# Fitting a nanobody to a Galdieria ubiquitin-like protein

A surface that mixes charged and oily groups poses an awkward problem: covering the oily parts is favorable, but stripping water from the charges beside them is costly. The site studied here, on a ubiquitin-like domain-containing protein from Galdieria, was such a surface. Lysines and an arginine shared its strands and helix with phenylalanine, methionine, valine and leucine.

Target sequence: MEGLKTEPSTAMSSSLEPNEESKLQITVRDGEGGQMTFRVKKSTKMRKLMSNYCEKQGVAYGTYRFTLDGKRINENDTAETLQMEDGDCIDAFLYQQGGGSRAFGYKSE

Starting nanobody (VHH), 122 residues: QVQLVESGGGVVQAGGSLRLSCAASGSISNIKQHAWYRQAPGNVRRLVAAIDSDDDIENYEDSVRGRFTISRDNAENTVSLQMNSLKPEDTAIYYCNVAFTGRGSTRPENSWGQGTQVTVSS

All structures and binding outcomes here were computed, with no measurements behind them. Residues are numbered sequentially along each chain, not by an antibody scheme.

The starting nanobody met the target mainly through its second binding loop, CDR2, with further contacts from CDR1 and the framework. Each candidate carried a single mutation and was compared with the parent sequence, meaning the best design up to that point.

## 1. Q33E

The model suggested that Q33E left affinity for the target far higher than before. In CDR1, Gln33 had hydrogen-bonded to target Asn52 and Lys56, whereas glutamate formed a salt bridge with that lysine. Binder Asp56 also gained a salt bridge to target Lys41, although some other CDR2 contacts lapsed. Since glutamine and glutamate are nearly the same shape, the added charge probably explained the gain. This candidate became the parent sequence.

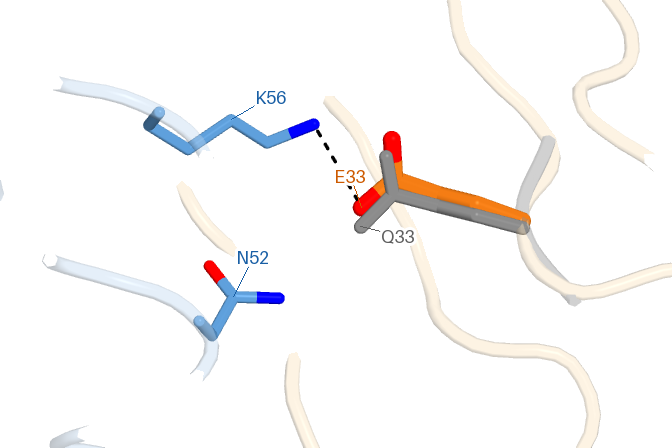
Q33E beside target Asn52 and Lys56, with the old side chain in gray, the new one in orange and target residues in blue. Throughout, dashed lines are the polar contacts of just the one model drawn; the discussion ignores those that don't recur across predictions.

## 2. D56Y

D56Y, within CDR2, was predicted to strongly disfavor binding. Binder Asp56 had formed salt bridges with target Lys41 and Lys48, rested against Thr44 and Lys48, and shared a backbone hydrogen bond with Lys41. Tyrosine kept none of this, making only a backbone hydrogen bond to target Lys23. A bulky, neutral ring seemed a poor substitute for an acid between lysines, and the mutation was dropped.

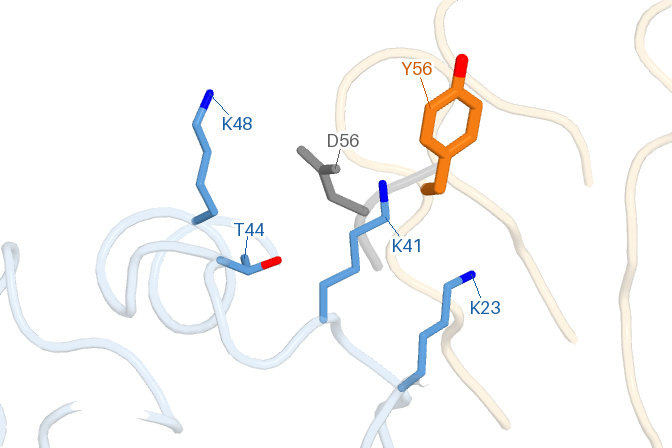
D56Y with target Lys23, Lys41, Thr44 and Lys48.

## 3. D52Y

For D52Y, the predicted outcome was a loss of affinity. This CDR2 position traded its salt bridge to target Lys48 for contact with target Asn52 and a hydrogen bond to target Lys56. Nearby, binder Asp55 and Asp56 lost their salt bridges to target Lys23 and Lys41, respectively. The ring's new contacts apparently did not repay the disturbance along the loop, so the parent sequence stood.

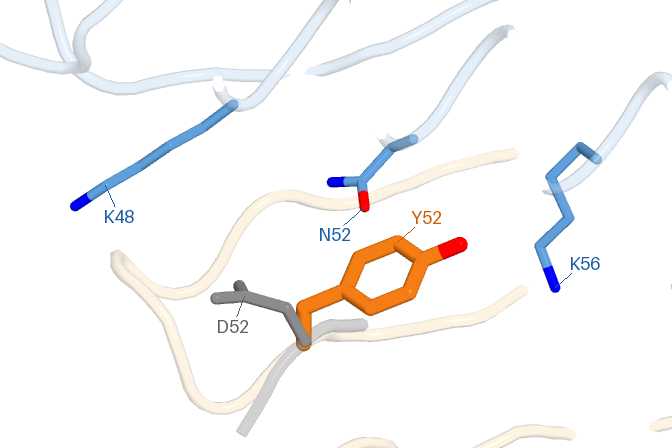
D52Y with target Lys48, Asn52 and Lys56.

## 4. D56E

Against the target, the D56E candidate was computed to perform on par with the parent sequence. Glutamate preserved the backbone pairing with target Lys41 and the salt bridge to Lys48, though not the bridge to Lys41. Binder Ile57 and Asn59 picked up contacts with target Asn52 and Met36, respectively. A longer acid therefore seemed acceptable here, but it was not carried forward.

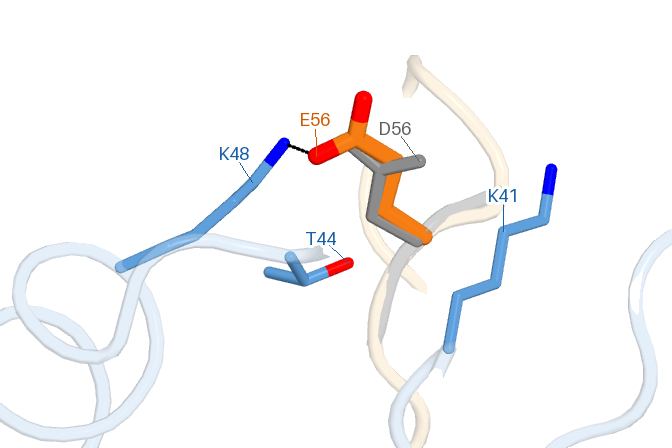
D56E with target Lys41, Thr44 and Lys48.

## 5. E58D

What E58D did to this binder was to lower its predicted affinity sharply. In CDR2, Glu58 had lain against target Lys23 and Arg39 while forming salt bridges with them. Aspartate retained the bridges and the backbone pairing with Arg39, but lost the close packing. Glutamate's extra methylene probably let it nestle along those long side chains, which charge alone could not achieve. Glu58 stayed.

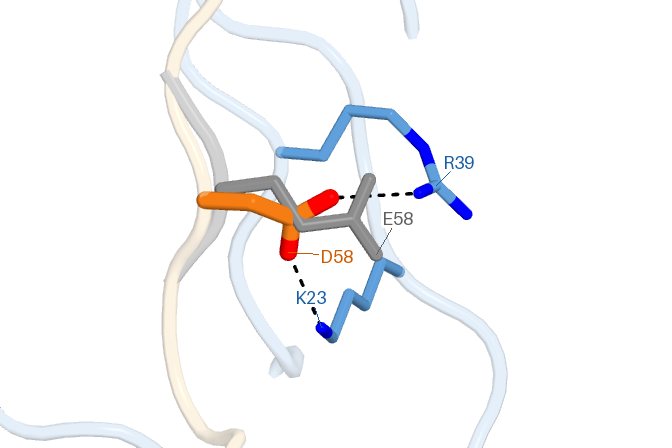
E58D with target Lys23 and Arg39.

## 6. I57W

Relative to the parent sequence, I57W was expected to be highly detrimental to binding. Ile57 of CDR2 had sat among target Phe38, Thr44, Lys48 and Leu49. Tryptophan still touched Lys48 but exchanged the others for target Val40 and Asn52, while binder Glu58 lost its packing against target Lys23. The large indole likely could not settle where isoleucine had, and it was rejected.

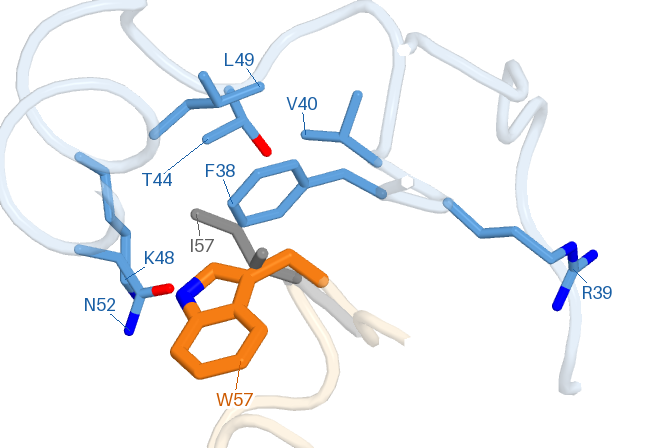
I57W with target Phe38, Val40, Thr44, Lys48, Leu49 and Asn52.

## 7. E58A

Modelling indicated that E58A left affinity far lower than before. The complex could not be placed reliably, so no new contacts could be read. Alanine has neither the carboxylate nor the length with which binder Glu58 had engaged target Lys23 and Arg39, a plausible reason for the loss. The parent sequence was kept.

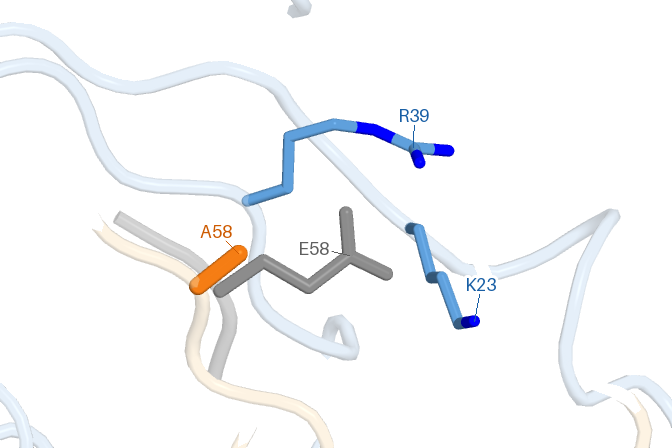
E58A with target Lys23 and Arg39.

## 8. D55E

D55E, in CDR2, had a neutral influence on predicted binding. Binder Asp55 had made a salt bridge to target Lys23 and backbone hydrogen bonds to Lys23 and Lys41, but also lay near the like charge of target Glu20. Glutamate kept only the hydrogen bond to Lys23. Lost attraction and relieved repulsion may have cancelled, or neither mattered much. The mutation was not retained.

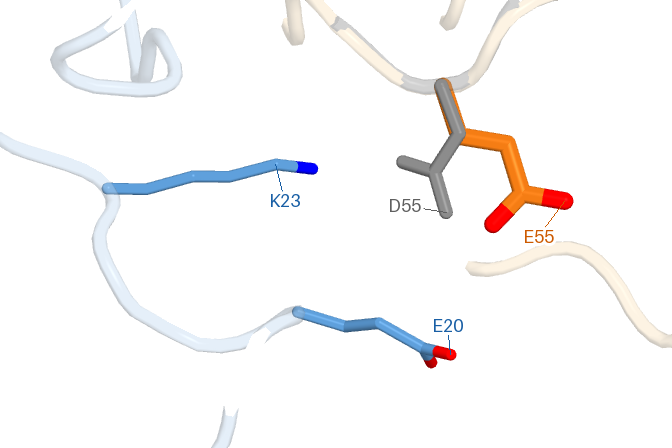
D55E with target Glu20 and Lys23.

## 9. N59H

The prediction for N59H was a gain of affinity. In the parent sequence, Asn59 of CDR2 had touched target Phe38 and hydrogen-bonded to target Asn52. Histidine gave up that bond for one to the backbone of target Thr37, and lay against target Met36, Phe38 and Lys56. Binder Ile57 also reached target Val40. The imidazole ring probably helped by covering nonpolar surface while still hydrogen-bonding. N59H joined Q33E in the parent sequence.

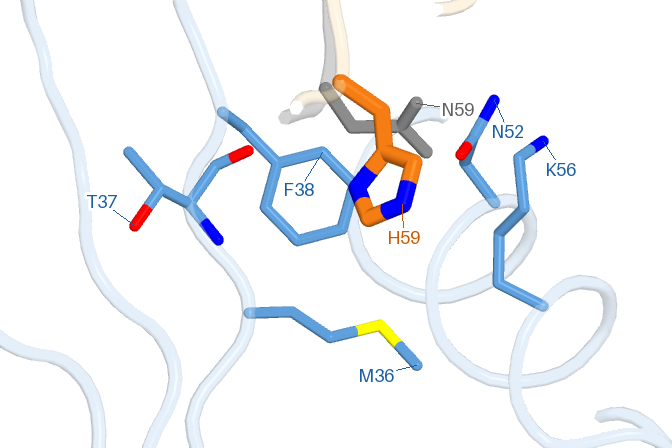
N59H with target Met36, Thr37, Phe38, Asn52 and Lys56.

## 10. A50W

The A50W candidate performed worse than the new parent sequence in the predictions. Ala50 of CDR2 had only grazed target Lys56, whereas tryptophan pressed against target Phe38, Asn52 and Lys56. However, binder Leu47 and His59 lost contact with that lysine, and binder Tyr60 lost its backbone pairing with target Thr37. Filling the space seemed to displace useful neighbors, so alanine remained.

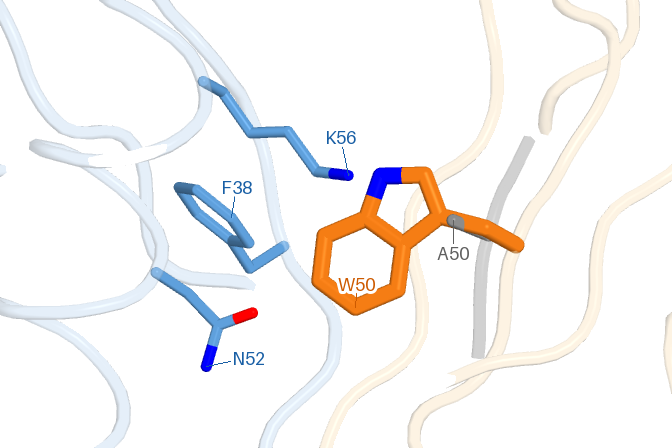
A50W with target Phe38, Asn52 and Lys56.

## 11. D56Y

Tried again, now alongside His59, D56Y greatly lowered the binder's computed affinity. Tyrosine once more replaced the contacts with target Lys41, Thr44 and Lys48 with a backbone hydrogen bond to Lys23. This time the nanobody shifted on the target, and binder Asp55 lost its bonds to Lys23. His59 evidently could not make up for the missing aspartate, and the candidate was discarded.

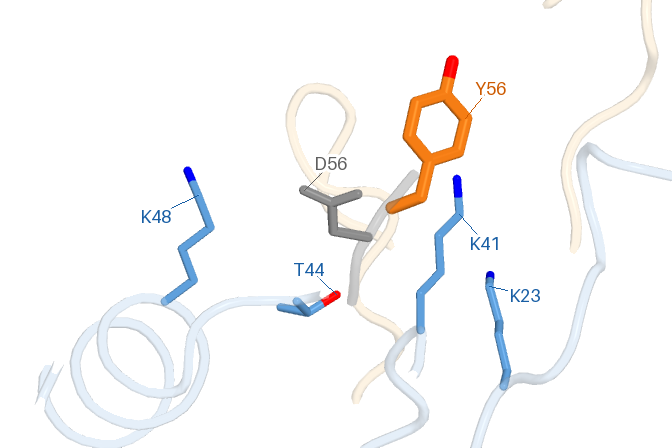
D56Y with target Lys23, Lys41, Thr44 and Lys48.

## 12. D55S

Compared with the parent sequence, D55S was predicted to be neutral for binding. Serine leaned on target Lys48 in place of aspartate's bonds to Lys23 and Lys41. Binder Asp56 switched its backbone hydrogen bond from Lys41 to Lys23, and binder Asp52 lost its salt bridge to Lys48. The contacts did not explain why this rearrangement cost so little, but charge at position 55 appeared dispensable. The parent sequence was unchanged.

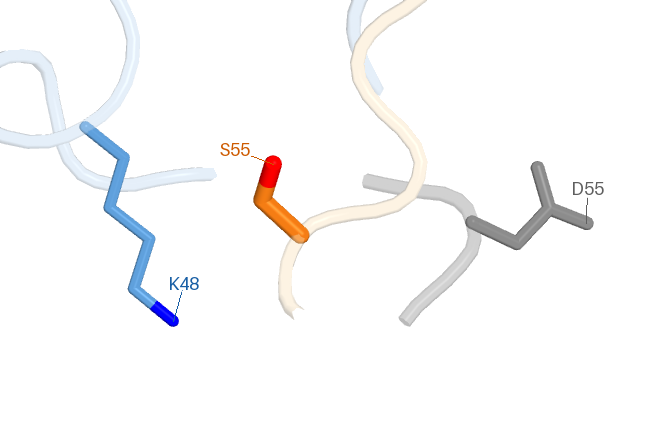
D55S with target Lys48, the old binder superimposed on the new pose.

## 13. E33K

The model suggested that E33K left affinity far below that of the parent sequence. No dependable arrangement of the complex emerged. Binder Glu33 had paired with target Lys56, so a lysine here would presumably turn attraction into repulsion. That reading matched the order seen at this position, with the acid ahead of both the amide and the base. Glu33 was kept.

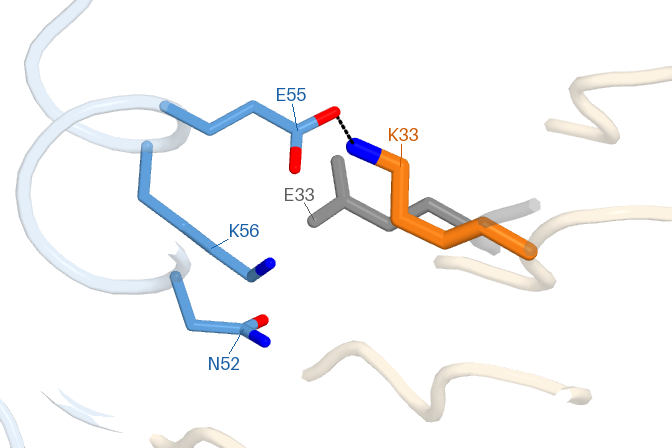
E33K with target Asn52, Glu55 and Lys56.

## 14. D56Q

Within the modelled interface, D56Q disfavored binding. Glutamine maintained the backbone pairing with target Lys41 and the contacts with Thr44 and Lys48, but could form no salt bridges. Because the similarly shaped glutamate had been tolerated in an earlier parent sequence, the missing charge was the likeliest cause. The mutation was set aside.

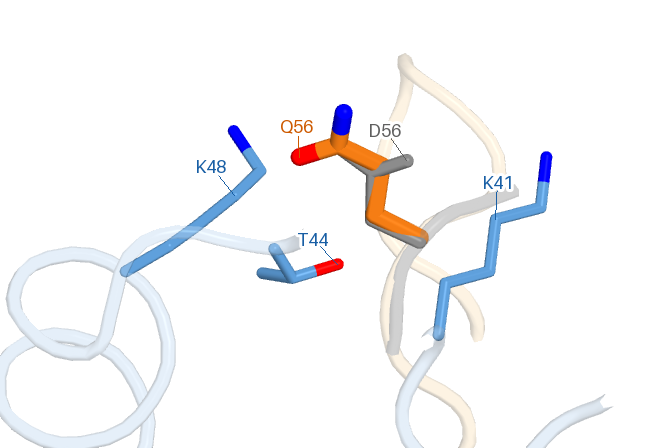
D56Q with target Lys41, Thr44 and Lys48.

## 15. I57F

For I57F, the computed result was a large loss of affinity. Binder Ile57 had fitted among target Phe38, Val40, Thr44, Lys48 and Leu49, but with phenylalanine the structure was too uncertain to interpret. As with tryptophan, a rigid aromatic ring may have been unable to occupy that space despite being hydrophobic. Isoleucine stayed.

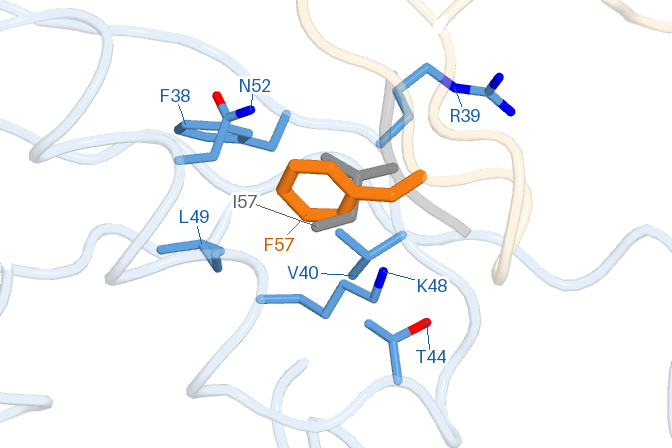
I57F with target Phe38, Val40, Thr44, Lys48, Leu49 and Asn52.

## 16. D54E

Against the target, the D54E candidate was predicted to fare worse than the parent sequence. Either acid at this CDR2 position formed a salt bridge with target Lys48. With glutamate, however, binder Asp52 lost its own bridge to that lysine, and binder Leu47 parted from target Lys56. Similar losses had been tolerated with D55S, so the contacts left the decline largely unexplained. Asp54 was retained.

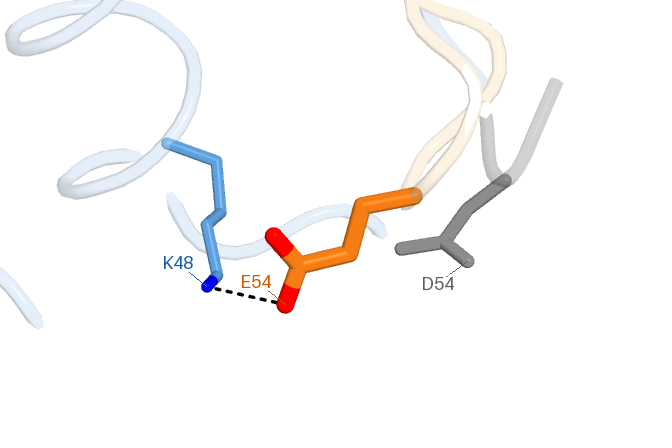
D54E with target Lys48.

## 17. I57L

The effect of I57L on this binder was a steep drop in predicted affinity. Leucine still met target Phe38, Val40 and Lys48, but left Thr44 and Leu49 for target Asn52. Binder Asp55 also lost its bonds to target Lys23 and Lys41. Leucine and isoleucine differ only in where they branch, suggesting that this position depended on exact shape. The mutation was rejected.

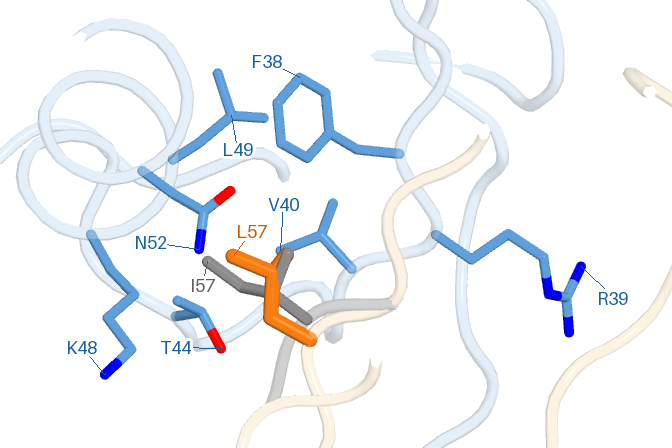
I57L with target Phe38, Val40, Thr44, Lys48, Leu49 and Asn52.

## 18. D52L

D52L was expected to be very detrimental to binding relative to the parent sequence. Leucine touched target Asn52 instead of pairing with Lys48, and binder Asp55 abandoned target Lys23 and Lys41 to bridge to Lys48. Together with D52Y, this suggested that larger, uncharged residues here unsettled the loop. The lost bridge alone was probably not the cause, since D55S had also broken it. Asp52 remained.

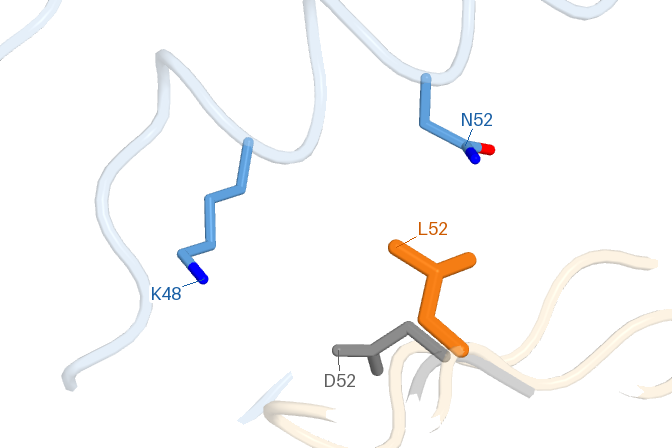
D52L with target Lys48 and Asn52.

## The resulting design

The best design was candidate 9, Q33E/N59H. It was predicted to bind far better than the starting nanobody, and its interface was modelled with confidence.

Final sequence: QVQLVESGGGVVQAGGSLRLSCAASGSISNIKEHAWYRQAPGNVRRLVAAIDSDDDIEHYEDSVRGRFTISRDNAENTVSLQMNSLKPEDTAIYYCNVAFTGRGSTRPENSWGQGTQVTVSS

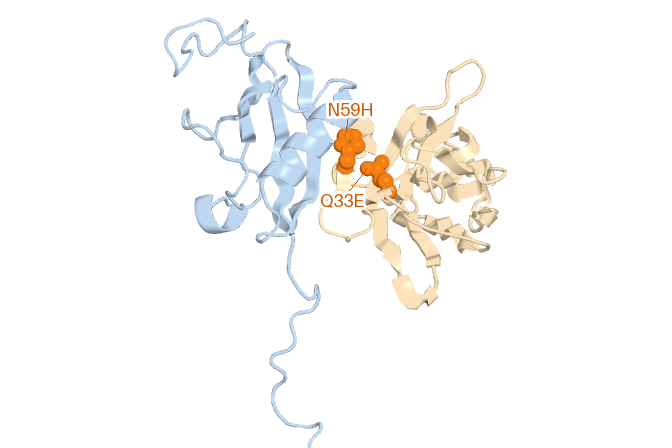
The whole final complex, with the target in pale blue, the binder in pale orange and the Q33E/N59H side chains as orange spheres.

## What this target wants from a binder

The predictions favored acids facing the target's basic side chains: binder Glu33 for target Lys56, binder Asp52, Asp54 and Asp56 around target Lys48, and binder Glu58 for target Lys23 and Arg39. Length mattered as well as charge. Position 58 preferred glutamate, position 54 preferred aspartate, and position 56 accepted either. Position 55 was more forgiving, tolerating glutamate or serine.

Amid these charges, the predictions favored isoleucine at binder position 57, against target Phe38, Val40 and Leu49, and histidine at 59, over target Met36 and Phe38. Backbone hydrogen bonds from binder positions 56, 58 and 60 to target Lys41, Arg39 and Thr37 aligned this segment with the target's strand and appeared worth preserving.

The changes to avoid, by the same predictions, were a positive charge at binder position 33, uncharged replacements at 52, 56 or 58, tryptophan's bulk at 50, and aromatic rings or even leucine at 57.